Biochemist: The target is a SnoaL-like domain-containing protein from Actinomycetes.

Its sequence is: MNHAHPTEHSAAAHAELRRRIDEAVDALRTKDLAALERLYTPDVVSFDIEPPLQHVGIAAKLANWARVFEVFDTVTYEVRDLTFTAGADVAFGHAFARLGGTRADGTATSGIWVRVSYGLRRIDGAWLIAHDQVSVPLDIRTGRGVVDLEP

The starting minibinder, 64 residues long, is: EMTLYEFVEEQADKKGLSEDDRRKVRWFAFFLLHGDDDPDDEDDEEVEEKMFREAESFIERLSR

Modelled complex:
Amino acid sequence: MNHAHPTEHSAAAHAELRRRIDEAVDALRTKDLAALERLYTPDVVSFDIEPPLQHVGIAAKLANWARVFEVFDTVTYEVRDLTFTAGADVAFGHAFARLGGTRADGTATSGIWVRVSYGLRRIDGAWLIAHDQVSVPLDIRTGRGVVDLEP
Amino acid sequence: EMTLYEFVEEQADKKGLSEDDRRKVRWFAFFLLHGDDDPDDEDDEEVEEKMFREAESFIERLSR
């Protein structure tokens, strides 16, 4: 059945891509580094909001998340406006996200809204994250990141 | 007069924290300063004192 309607094919790809991101969110909420590892290409390139300029490879990506996981007892992660554009074996997407959690004394923060961009490749039938970036706008008048915008 | 970031860097220096642990401390301080779960329930001085206490406690746990 290689005559599927283009809209149906695109809808299926978008559903798979959304599930991939949902799995990433669940892994973050449970601090599951093994689950996160399975969602990325081994050679992932990731740009975080804070230096260094980039994290190259899954080991660096996981180490960065492990540091964040030590900040919180429990992690919260919210995603809004997740959107994808997909070809046969390459896709990209974007969203807004907010990382927060609870601390040892039970206090909580919802964090700040960041922009997230994703690049994905289809490898052996599975969509894997090959690139991601989180960012806030820079106020060019002051040289400071703007952390209080909301989607 | 000392900002939270200046305080945590000073404490990290005193405790001899590794760069990896300093990154955790900077993230901890960042999340104390941002997010708005309880922005107006306490006065600003009380909130600030609480932030410094929490940051110091976190650094102590890292340094053991």

Where does it sit?

Structural biologist: Mainly, its second helix lies across a hydrophobic target patch that includes Val71, Phe72 and Leu99, bordered by loops and the charged Glu50, Arg67, Glu70 and Arg103. All structures and binding changes here are computed, with no measurement to confirm them.

Biochemist: What happens in the first trial, with D20T and F31H?

Structural biologist: The variant ranks far below the start. Binder Asp20 originally forms a salt bridge with target Arg67, while Phe31 nestles against target Phe72 and Leu99. Polar histidine may suit that patch poorly, but the variant cannot be placed reliably, and neither replacement is tested alone.

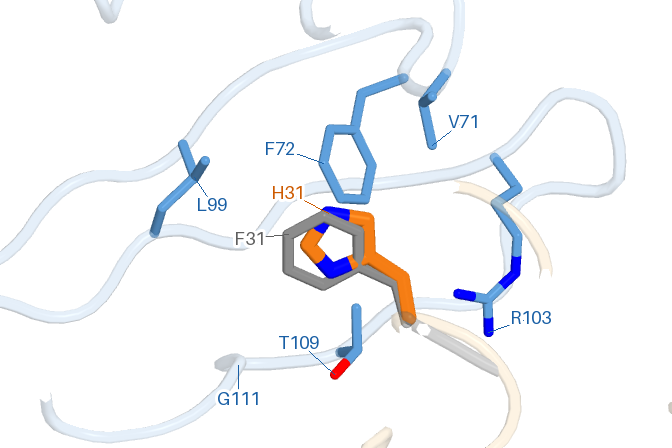
F31H overlaid on the earlier pose near target Phe72 and Leu99, with the old side chain gray, the new orange and target residues blue. The close-ups each come from a single predicted structure, whose polar contacts are dashed; the text follows the consensus of the predictions, so the two can differ.

Biochemist: And G35N with F58Y?

Structural biologist: They are predicted to weaken binding. In the binder's loop, asparagine only grazes the target, as glycine does. In helix 3, tyrosine loses most of phenylalanine's contact with target Val71, which may outweigh new hydrogen bonds from binder Asp36.

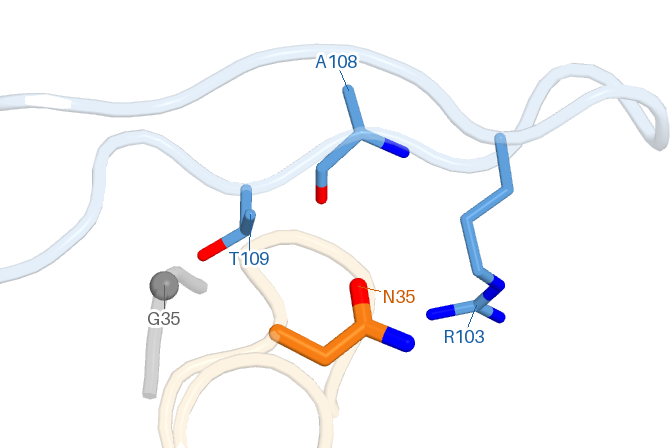
G35N near target Arg103, Ala108 and Thr109, with the old binder overlaid on the new pose.

Biochemist: How about D20G and R23E?

Structural biologist: That pair ranks lower. The salt bridge to target Arg67 moves from binder position 20 to 23, but the original arginine's hydrogen bonds to target Pro51 and Asn64 disappear. Glycine may also destabilize helix 2.

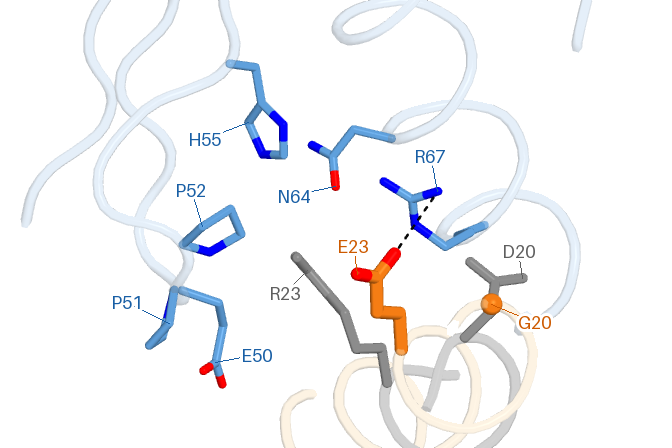
R23E and D20G near target Pro51, Asn64 and Arg67.

Biochemist: What do D37Q, F58H and L62S do?

Structural biologist: They score far below the start, with no dependable bound model. Binder Asp37 originally hydrogen-bonds to target Thr109 and Ser110, and Phe58 rests on target Val71. Binder Leu62 hardly reaches the target, so serine there might act through the fold.

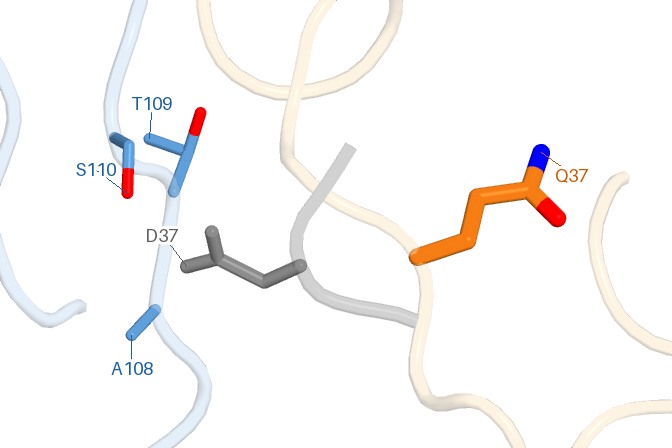
D37Q overlaid on the earlier pose beside target Ala108, Thr109 and Ser110.

Biochemist: And W27H with H34Y?

Structural biologist: This variant ranks lower, so the start remains the current lead. Binder Trp27 lies against target Ile49 and Glu50, while His34 meets target Ile112 and Val147. A smaller ring at 27 may cover less surface, though the variant's placement is uncertain.

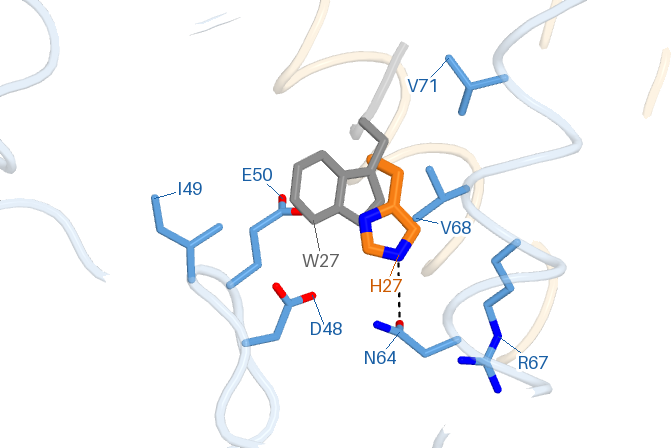
W27H near target Asp48, Ile49, Glu50 and Val68.

Biochemist: What about F28L and R64Q?

Structural biologist: They are predicted to strengthen binding, and both enter the current lead. Binder Leu28 keeps the contact with target Val71 but releases target Arg103, which now lies against binder Glu54. Binder Trp27 loses its hydrogen bond but gains packing with target Asp48 and Val68. Perhaps the smaller leucine lets the helix settle; binder position 64 makes no lasting contact either way.

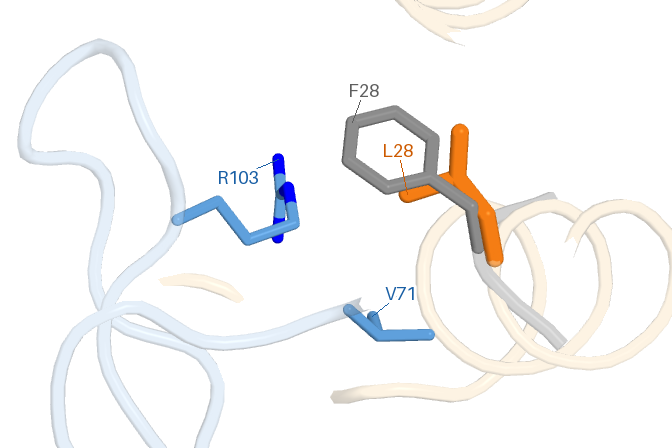
F28L beside target Val71 and Arg103.

Biochemist: How do F31V, D37A and F58Y fare?

Structural biologist: They rank far below the current lead. Valine probably cannot match binder Phe31's reach toward target Phe72 and Leu99, and alanine cannot keep the salt bridge that binder Asp37 now makes with target Arg103. Without a trustworthy bound model, that explanation is tentative.

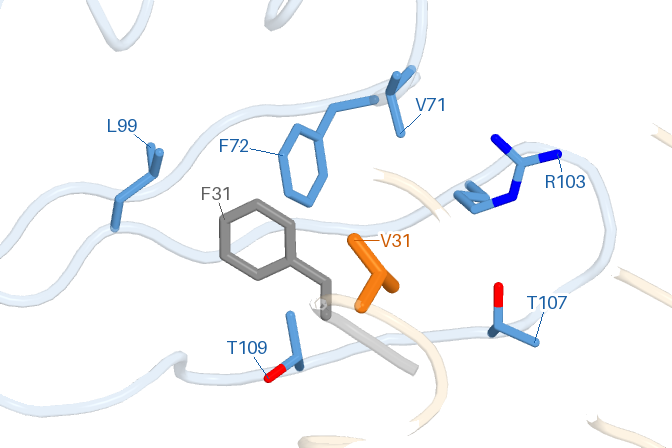
F31V near target Val71, Phe72 and Leu99.

Biochemist: And Y5F with R22I?

Structural biologist: The ranking is essentially unchanged, and neither is kept. These binder positions, in helices 1 and 2, have no persistent contact with the target before or after.

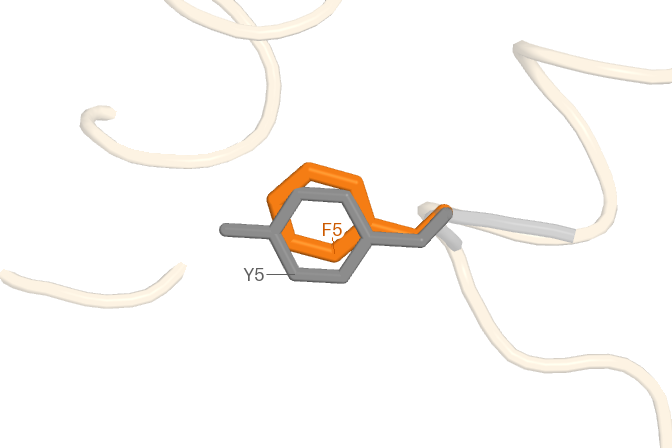
Y5F, with no target residue near enough to draw.

Biochemist: What comes of H34Y, P39G and M51Q?

Structural biologist: This trial scores above the current lead, and all three carry forward. Binder Tyr34 touches target Val147 just as histidine does, while the other two positions stay off the interface. The contacts do not explain the gain.

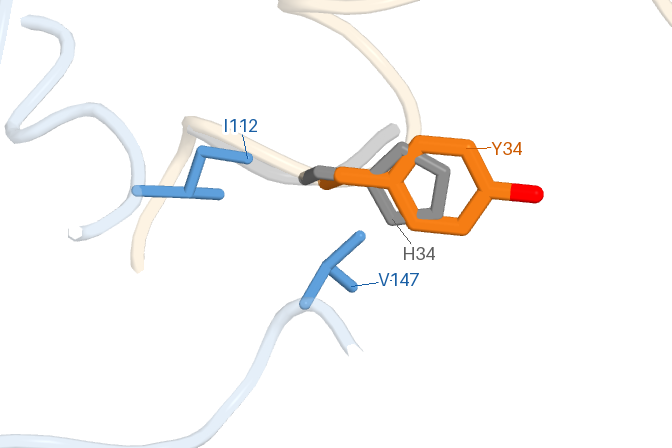
H34Y beside target Ile112 and Val147.

Biochemist: Then L28V, Y34F and K50T?

Structural biologist: Predicted binding weakens greatly. Binder Val28 and Phe34 still meet target Val71 and Val147, respectively, and binder position 50 stays out of contact. However, binder Trp27 loses target Asp48 and Val68, and binder Phe30 loses target Ile49. Valine and threonine favor helices less, which might shift the packing.

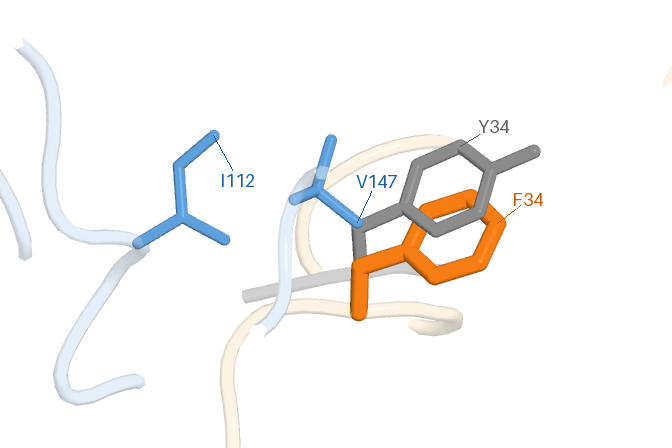
Y34F beside target Ile112 and Val147.

Biochemist: What about D20Q, R23S and L32W?

Structural biologist: They rank far lower, and the bound arrangement is unresolved. In the current lead, binder Asp20 and Arg23 both lean on target Arg67, while Leu32 only brushes target Arg103. Losing the salt bridge, shortening residue 23 or adding bulk at 32 could each contribute.

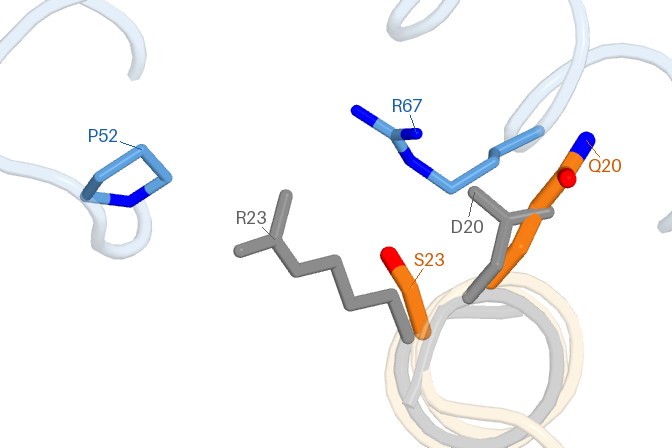
R23S and D20Q overlaid on the earlier pose near target Pro52 and Arg67.

Biochemist: And D20W, R23Q and F30I?

Structural biologist: These also score far below the current lead, with no reliable placement. They change the same pair beside target Arg67 and remove binder Phe30's ring from target Ile49 and Ile112, possibly disturbing both areas at once.

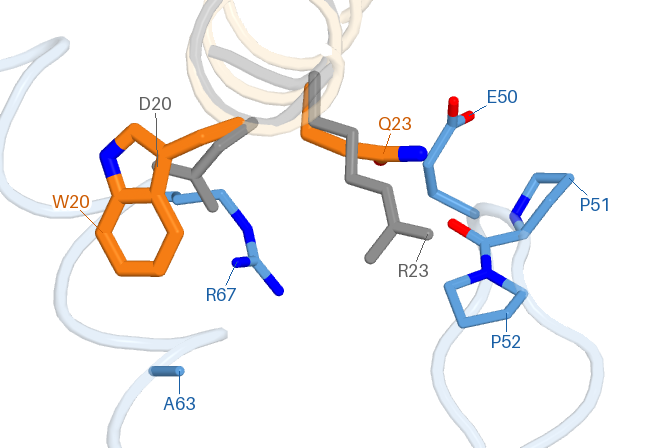
R23Q and D20W near target Pro51, Pro52 and Arg67.

Biochemist: How does R26E with F58H compare?

Structural biologist: It is predicted to weaken binding sharply. Binder Arg26 skims target Glu50, so glutamate there brings like charges together, probably causing repulsion. Histidine also gives up most of binder Phe58's present contact with target Glu70.

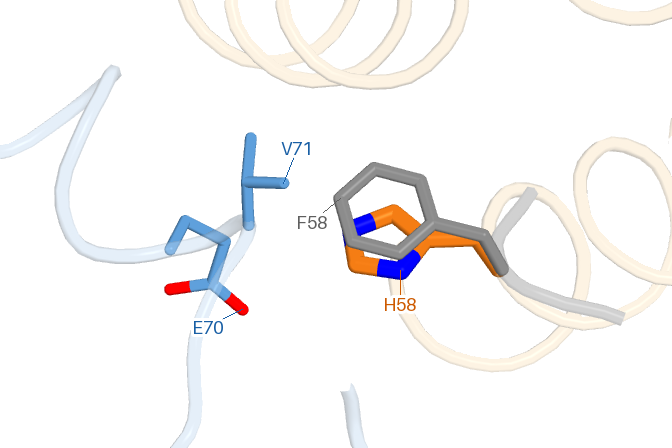
F58H beside target Glu70 and Val71.

Biochemist: What of Y34D and D37H?

Structural biologist: The pair ranks far lower. Binder Asp34 trades packing against target Val147 for hydrogen bonds to target Thr109 and Gly111. Meanwhile, binder position 37 loses its bond to target Ser110, and binder Gly35 loses backbone pairing with target Ser110 and Gly111. The new bonds apparently do not compensate.

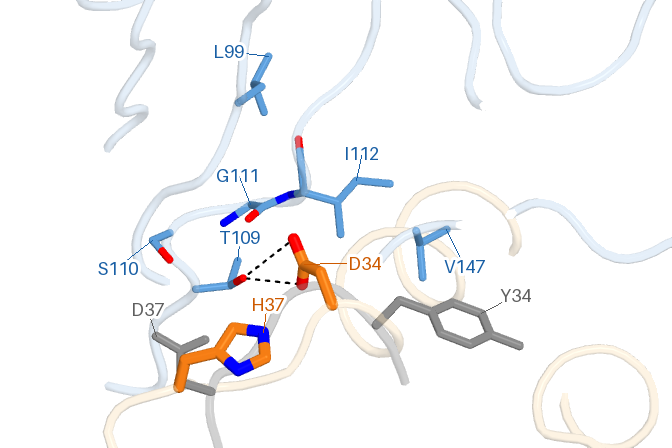
Y34D and D37H near target Thr109, Ser110, Gly111 and Val147.

Biochemist: And L28H with D36E?

Structural biologist: This trial scores far below the current lead. Binder His28 still meets target Val71, though with a more polar side chain. Binder position 36, previously marginal, gains a salt bridge to target Arg103 as binder Glu54 loses its own, suggesting that the acids compete.

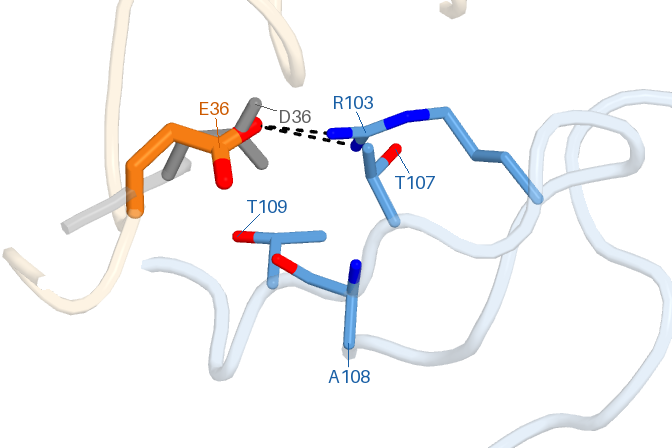
D36E near target Arg103, Thr107, Ala108 and Thr109.

Biochemist: What happens with D20N and L32Q?

Structural biologist: They rank higher, and both are kept. Binder Asn20 stays against target Arg67, exchanging the salt bridge for a hydrogen bond. Binder Gln32, like leucine, only grazes target Arg103, and binder Glu54 adds contact with target Asp105. None of this clearly accounts for the gain.

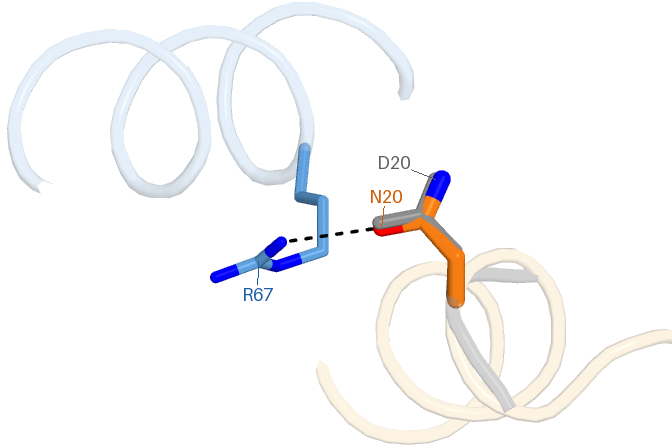
D20N beside target Arg67.

Biochemist: Which design is best overall?

Structural biologist: The one carrying D20N, F28L, L32Q, H34Y, P39G, M51Q and R64Q. It ranks far above the start, with a confidently predicted interface.

Its sequence is: EMTLYEFVEEQADKKGLSENDRRKVRWLAFFQLYGDDDGDDEDDEEVEEKQFREAESFIERLSQ

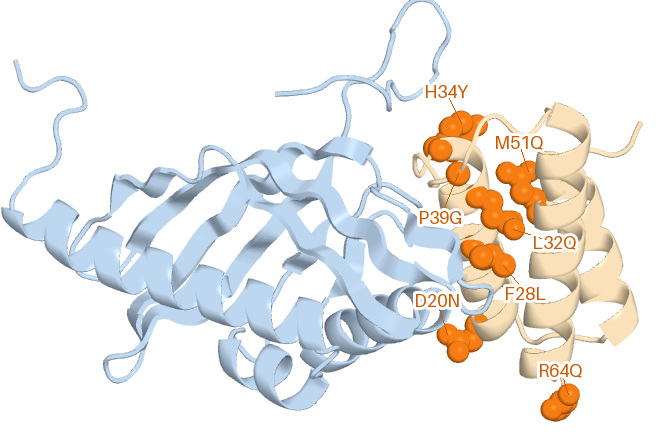
The final complex, with the target pale blue, the binder pale orange and side chains differing from the start as orange spheres.

Biochemist: So what does this target want from a binder?

Structural biologist: The predictions favor a hydrophobic face on helix 2: large aromatics at 27, 30 and 31 against target Ile49, Val68, Phe72, Leu99 and Ile112, leucine at 28 against target Val71, and tyrosine at 34 against target Val147. Around it, they favor binder Asn20 and Arg23 beside target Arg67, binder Phe58 against target Glu70, acids at binder positions 37 and 54 for target Arg103, and a loop that pairs with the backbone of target Ala108, Ser110 and Gly111.

They disfavor shrinking the central aromatics, making that face more polar, placing an acid beside target Glu50, and gaining polar contacts at the expense of existing ones. Since every trial combines replacements, each single-position preference remains an inference.